Student: Which surface of the target, the phosphonate C-P lyase system protein PhnG, does this minibinder cover?

Target: MAASSRPAAQKRPGSERLRQSTMSVLLAASPAEFAMAEATIGPLPAFRHLRRPETGLLMLRGRIGGEGARFNLGEATVTRCFVITEAGTEGAAYHLGRDLAKTEKAALFEALAREPPWADKVEAVLLAPVRARVAEERRSKAAASAATRVEFFTMVRGEDQR

Starting binder: SKKMEILIDLLEQYYKPLEHMDINDKQIDKLEEEIDFVSEAPEKVLSKKEKKKMLKDLRKELKEVEEEYDEHEEEAKELSEEIEEVKAQ

The two are predicted to dock like this:
Amino acid sequence: MAASSRPAAQKRPGSERLRQSTMSVLLAASPAEFAMAEATIGPLPAFRHLRRPETGLLMLRGRIGGEGARFNLGEATVTRCFVITEAGTEGAAYHLGRDLAKTEKAALFEALAREPPWADKVEAVLLAPVRARVAEERRSKAAASAATRVEFFTMVRGEDQR
Amino acid sequence: SKKMEILIDLLEQYYKPLEHMDINDKQIDKLEEEIDFVSEAPEKVLSKKEKKKMLKDLRKELKEVEEEYDEHEEEAKELSEEIEEVKAQ
Repeated sequence: MAASSRPAAQKRPGSERLRQSTMSVLLAASPAEFAMAEATIGPLPAFRHLRRPETGLLMLRGRIGGEGARFNLGEATVTRCFVITEAGTEGAAYHLGRDLAKTEKAALFEALAREPPWADKVEAVLLAPVRARVAEERRSKAAASAATRVEFFTMVRGEDQR
Repeated sequence: SKKMEILIDLLEQYYKPLEHMDINDKQIDKLEEEIDFVSEAPEKVLSKKEKKKMLKDLRKELKEVEEEYDEHEEEAKELSEEIEEVKAQ
């Protein structure tokens, strides 16, 4: 019964969604975007590792045709890192791949995104610009996909139906 | 320290559902794209009967992935509360 989780979930609606969204934005950030943020913000606060960047596995699960129980589709390489700032804010990141340096940097910025006074700076110089680029890329991809569907269906219907 | 070891263990548990939520978002995007494709197919590509069945199956799968996302979110919320309790000790 899910009733026991309703009051707590209502007190913090979407907080885990927000944190997942921030992690996704940092995962999407390019090395150039991180470098620009660092140059703009200046020296970052001290931090230490709760988990140094380490490569491991993530089990991929799925269903066939929507009928069956979930099963393992395979494994993906994932790098994970956990940090904690001097002020006590923990941060985490993952990366599908083996980029240890990016994962560490993402973990630090994930913590700083929730730590005053850094939160406003990180939002302005890193998260907002990356979010805008990703949104534009999604709009371009959606437009291209729609155009491909129109072109494909026009071809299948034959040229005489125009 | 013991507290820190417990915190690290909880954080490792906490971030896995967040990873899965991100994967679920990508699955949802793909399913929505497939639904658009099937919906727009002309009858000579997919008959009305074929289209109806495919959309029913795709929408069922979409609902299941959305439910999976919600389950991961709930798991993460419970772990977040546990993490905050440990930090307050």

Tutor: Its two helices lie across the target's strands and neighboring helices. All structures and binding outcomes here are computed predictions, not laboratory measurements. Each round alters the binder's parent sequence, the best design so far.

Student: Binder M21 touches target R17 and Q20, E40 pairs with target R149, and A41 rests on target F153. Does M21N+E40I+A41W cost us any binding?

Tutor: Yes, predicted binding falls sharply, with no reliable pose. A lost salt bridge or a crowded loop could be responsible.

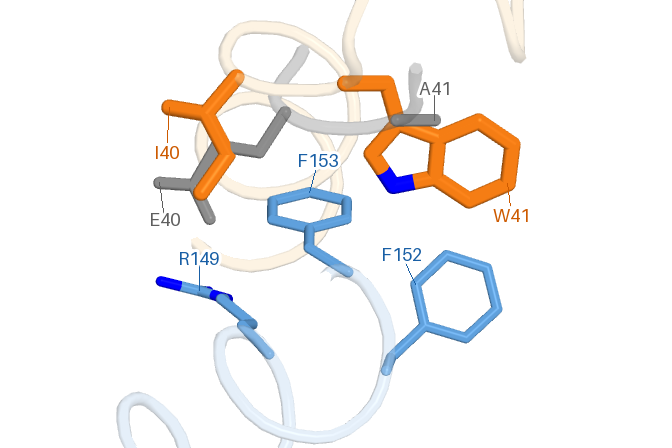
E40I+A41W near target R149 and F153, with old side chains gray, new ones orange and target residues blue. Throughout, dashed lines are the polar contacts of just the one model drawn; the description keeps to bonds found in a majority of the models.

Student: Binder L18 touches target M23, and F37 meets target R149 and F153. Is L18S+M21Y+F37M predicted to bind more strongly?

Tutor: No, far more weakly. Its placement is uncertain, perhaps because the first helix gives up hydrophobic packing.

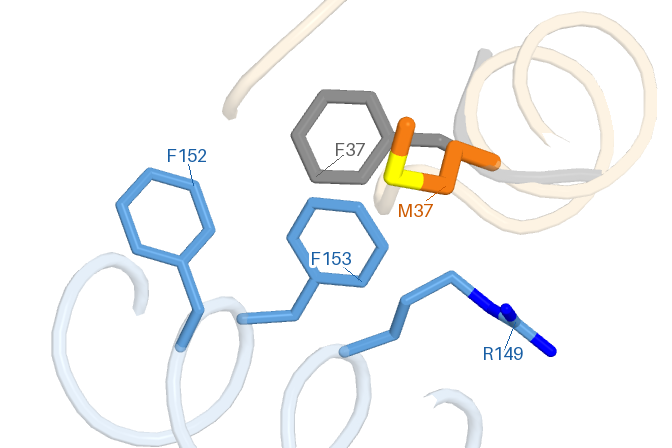
F37M overlaid on the parent pose, near target R149 and F153.

Student: Binder D22 hydrogen-bonds to target S24 and Y94, D36 grazes target R149, and K87 pairs with target E90. Is D22Q+D36G+K87A better, worse or the same?

Tutor: Much worse in the prediction, without a dependable pose. Polar contacts may break, and glycine may loosen the helix.

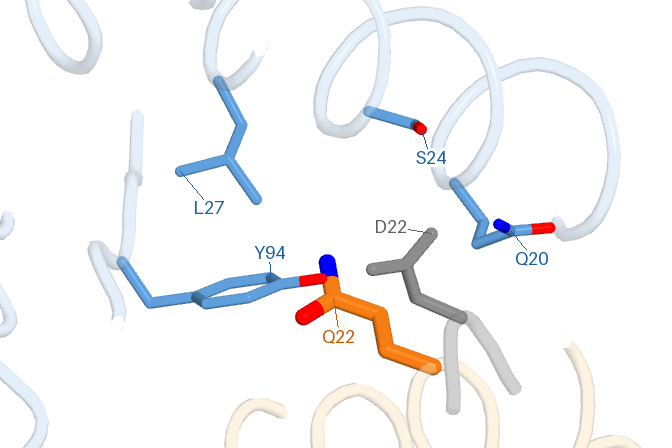
D22Q overlaid on the parent pose, near target S24 and Y94.

Student: Binder E19 pairs with target R80 and touches target Y94, while K44 hydrogen-bonds to the backbone of target V156. Does E19D+K44M+K87L cost anything?

Tutor: Yes, much predicted binding is lost, and no clear pose emerges. Shortening one charged side chain and removing two may sacrifice polar contacts.

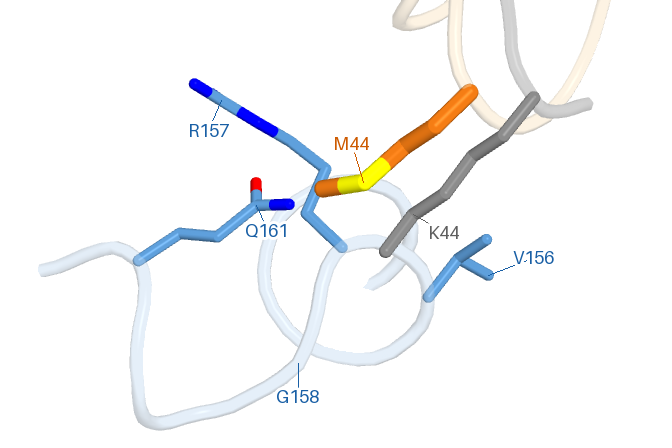
K44M overlaid on the parent pose, near target V156 and R157.

Student: Binder V45 and E74 lack lasting contacts, and E64 grazes target R63. Is V45A+E64K+E74D predicted to bind more strongly?

Tutor: No, it appears comparable, so the parent sequence stays. A45 meets target F153, while the other two engage nothing steadily.

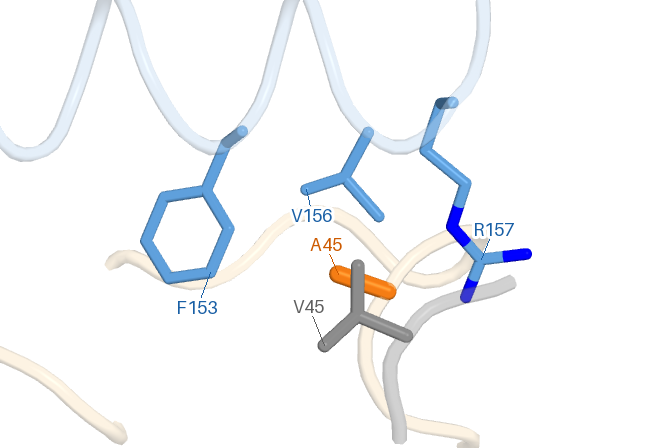
V45A near target F153, V156 and R157.

Student: Binder E68 pairs with target R70, while Y69 touches target R17 and hydrogen-bonds to target Q20. How does E68S+Y69F compare?

Tutor: Worse, as modelled. S68 only brushes its partner. F69 keeps its packing but lacks the hydroxyl, so either lost polar bond could matter.

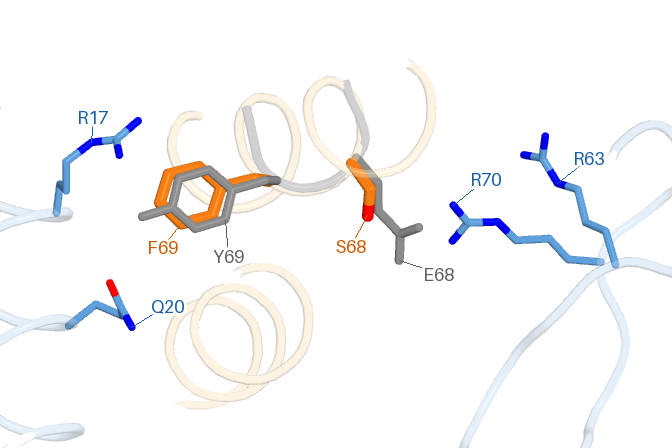
E68S+Y69F near target R17, Q20 and R70.

Student: Binder D25 hydrogen-bonds to target Q20, and E73 pairs with target R17. Does D25L+E64I+E73F cost binding?

Tutor: Yes, predicted binding drops. The binder shifts: L25 disengages, I64 meets target G66, and F73 lies against target R17 and Q20. Packing apparently fails to replace the polar bonds.

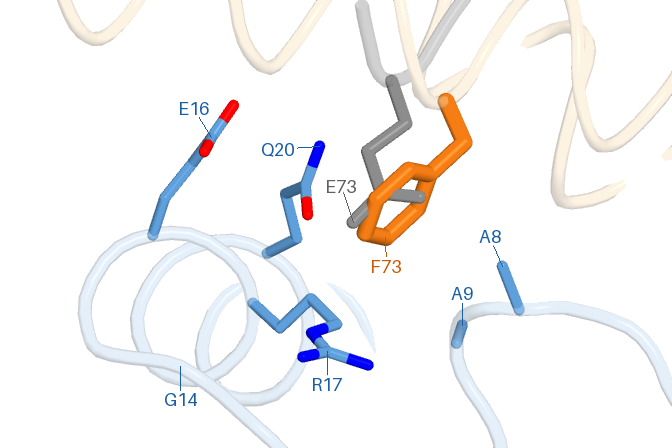
E73F near target E16, R17 and Q20.

Student: Binder I8 rests on target L50, and A76 on target E16. Is I8F+E64H+A76H predicted to bind more strongly?

Tutor: No, far more weakly, with no trustworthy placement. The rings may not fit where smaller side chains sit.

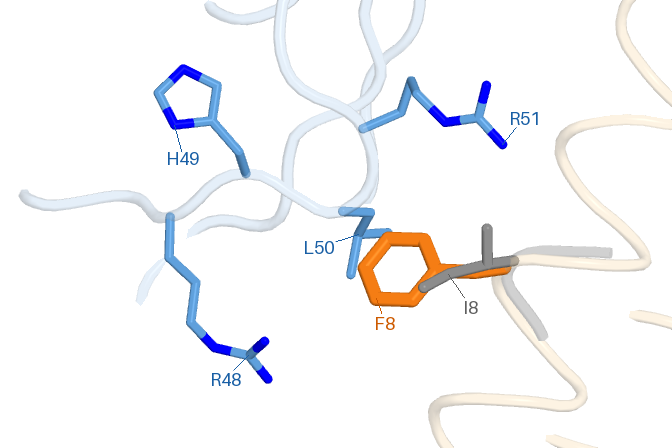
I8F overlaid on the parent pose, near target L50 and R51.

Student: Binder H20 grazes target L58 and M59, while E19 and E68 pair with target R80 and R70. Is E19F+H20Q+E68S better, worse or the same?

Tutor: Better in the prediction, and it becomes the parent sequence. In a shifted pose, F19 nestles against target L58, L60, V78, Y94 and L96. Binder Q20 makes only glancing contacts and S68 no steady ones. Covering that hydrophobic patch probably drives the gain, though no variant isolates it.

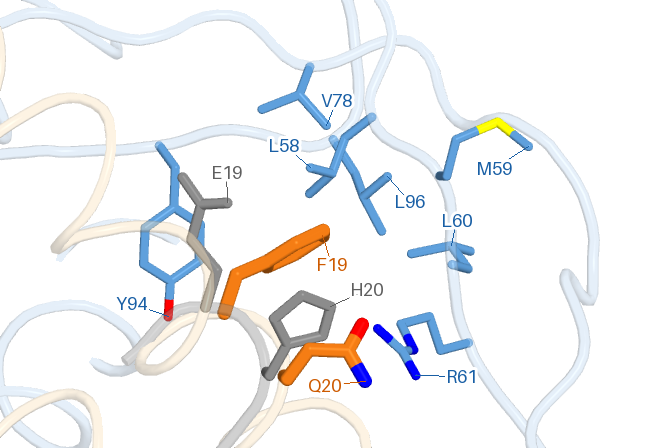
E19F+H20Q near target L58, L60, V78, Y94 and L96.

Student: Binder K16 now touches target L58, and binder E67 has no steady partner. Does K16E+E67D cost anything?

Tutor: No, it gains predicted binding and is carried forward. Binder E16 only brushes target L58 and Y94, and D67 stays free. Binder Y15 gains hydrogen bonds to target E110 and R114, so the benefit may be indirect.

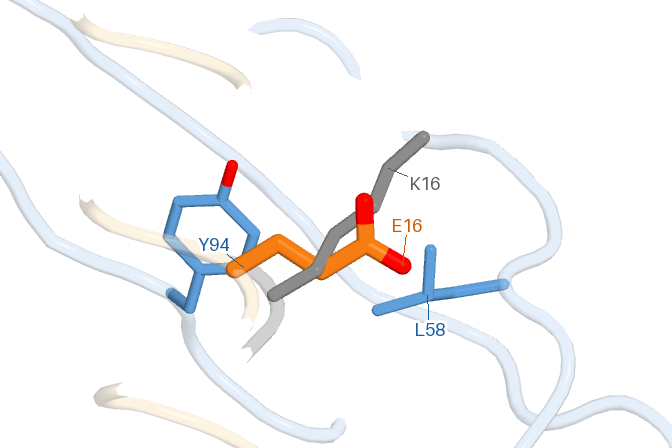
K16E near target L58 and Y94.

Student: Binder P17, H72 and E84 lack lasting contacts. Is P17A+H72F+E84D predicted to bind more strongly?

Tutor: Yes, and it becomes the parent sequence. F72 lies against target R61, while A17 and D84 remain free. The ring's packing and the removal of a helical proline could both help.

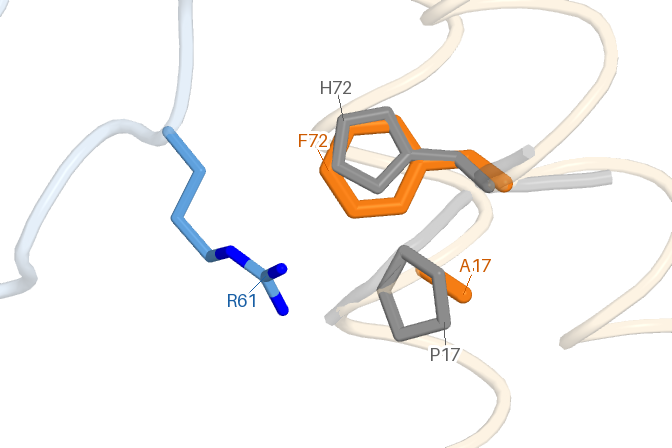
P17A+H72F shown with target R61.

Student: Binder Q20 hydrogen-bonds to the backbone of target M59 and R61, while D29 and D70 pair with target R138 and R17. Is Q20L+D29W+D70R better, worse or the same?

Tutor: About the same, as computed, and it is not kept. L20 touches target L60, W29 touches target R138, and binder R70 sits near the like-charged target R17. Packing may offset the lost polar bonds.

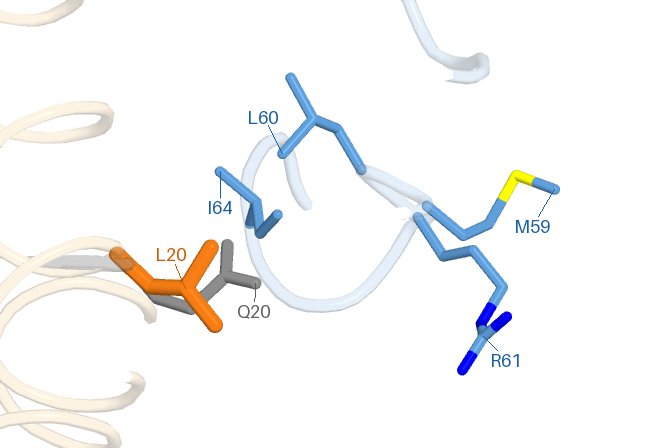
Q20L near target M59, L60 and R61.

Student: Binder E32 grazes target S5, and S80 grazes target E16. Does E32Y+S80N cost binding?

Tutor: No, predicted binding holds, and the parent sequence stays. Y32 lies along target S5, R6 and P7, while N80 remains peripheral. Extra contact with that tail seems to add little.

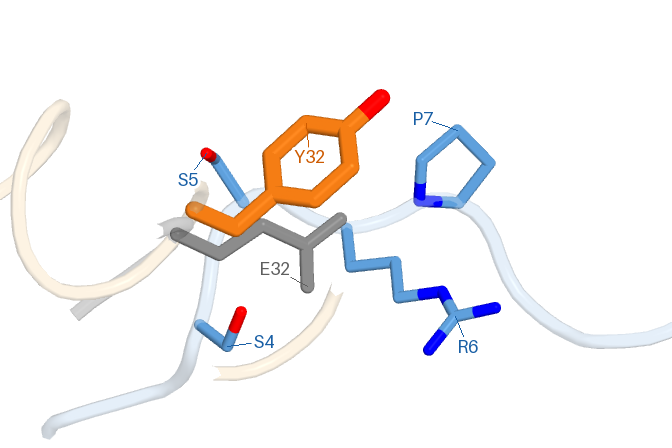
E32Y near target S5, R6 and P7.

Student: Binder L18 touches target E16 and M23, while E64 and E73 pair with target R63 and R17. Is L18D+E64D+E73R predicted to bind more strongly?

Tutor: No, far more weakly. The binder moves and both salt bridges go. D18 hydrogen-bonds to target S21, R73 bonds to the backbone of target E16, and binder Y14 loses its hydrogen bonds. Charge at a hydrophobic position plausibly contributes.

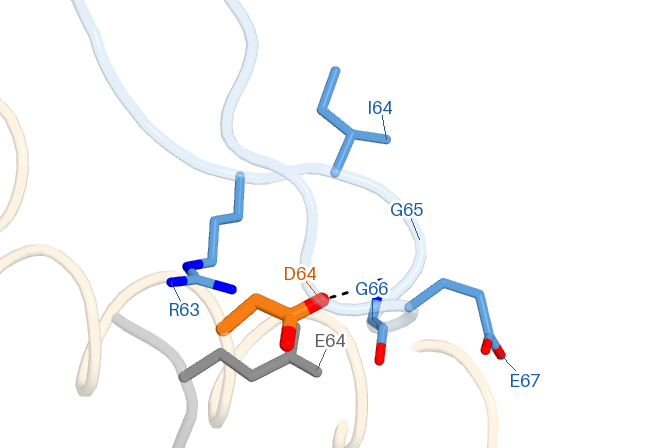
E64D near target R63, G65 and G66.

Student: Binder F19 covers the hydrophobic patch, binder Q20 bonds to the target backbone, and Y69 bonds to target Q20. How does F19L+Q20I+Y69F compare?

Tutor: Predicted binding is worse. L19 reaches only target V78 and Y94, and neither I20 nor F69 keeps those hydrogen bonds. Reduced coverage may matter, though Y69F also appears in an earlier loss.

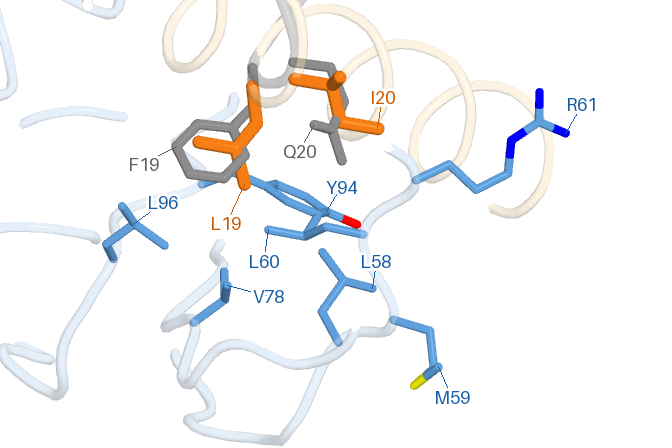
F19L+Q20I near target L58, L60, V78 and Y94.

Student: Binder E33 grazes target K141, A41 touches target F153, and E61 pairs with target R63. Does E33Q+A41I+E61K cost anything?

Tutor: No, modelled binding holds, though the variant is not adopted. I41 still meets target F153, while Q33 and K61 disengage, suggesting their old contacts are dispensable.

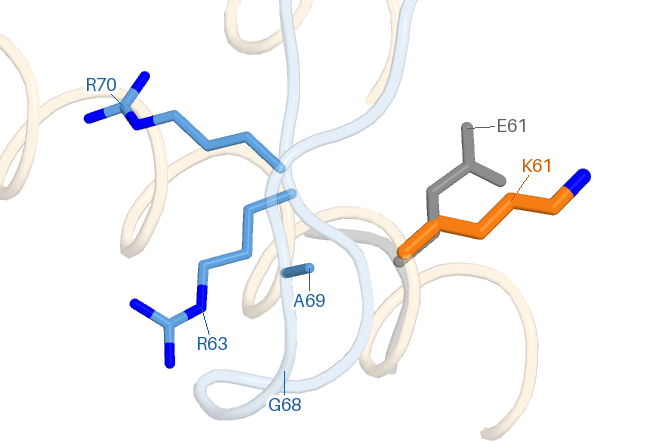
E61K near target R63 and R70.

Student: Binder E16 now rests on target L58 and Y94, binder Q20 retains its bonds to the target backbone, and E34 is free. Is E16K+Q20I+E34D predicted to bind more strongly?

Tutor: No, it appears comparable. K16 keeps the packing and bonds to the backbone of target M59, perhaps compensating as I20 loses contact. D34 stays free. Position 16 apparently need not be acidic.

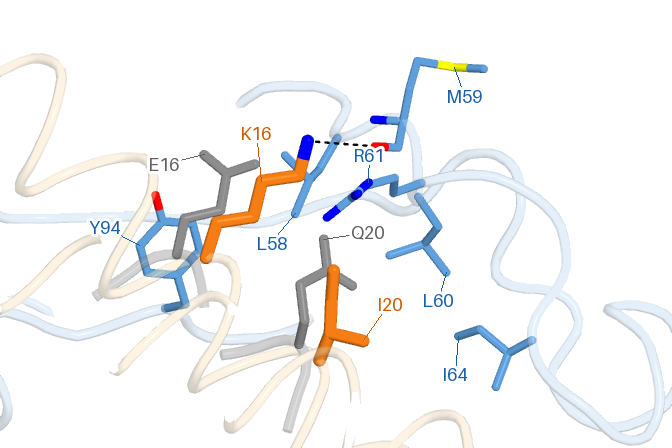
E16K+Q20I near target L58, M59 and Y94.

Student: Which design is best overall?

Tutor: The one carrying K16E+P17A+E19F+H20Q+E67D+E68S+H72F+E84D. It is predicted to bind far better than the start, with a confidently modelled interface.

Final binder: SKKMEILIDLLEQYYEALFQMDINDKQIDKLEEEIDFVSEAPEKVLSKKEKKKMLKDLRKELKEVEDSYDEFEEEAKELSEEIDEVKAQ

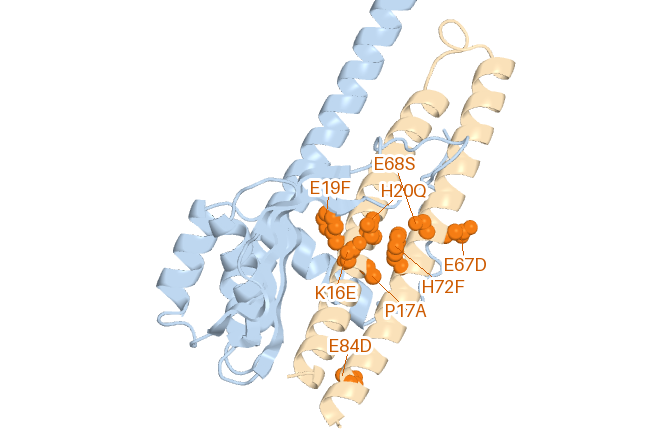
The final complex, with the target pale blue, the binder pale orange and substituted side chains as orange spheres.

Student: What does this target want from a binder?

Tutor: The predictions favor a hydrophobic face on the first helix: aromatic F19 on the patch around target V78 and Y94, L18 on target M23, and I8 on target L50. Binder Y14 and Y15 add both packing and hydrogen bonds. On the second helix, they favor Y69 bonding to target Q20, acidic E73 beside target R17, and possibly aromatic F72 against target R61.

Binder positions 16, 20, 32 and 61 appear tolerant. The predictions argue against polar residues at 18, a smaller side chain at 19, losing the hydroxyl at 69 or the acid at 73, and rings at 8, 41 or 76. Since the substitutions come in groups, each of these preferences remains an inference.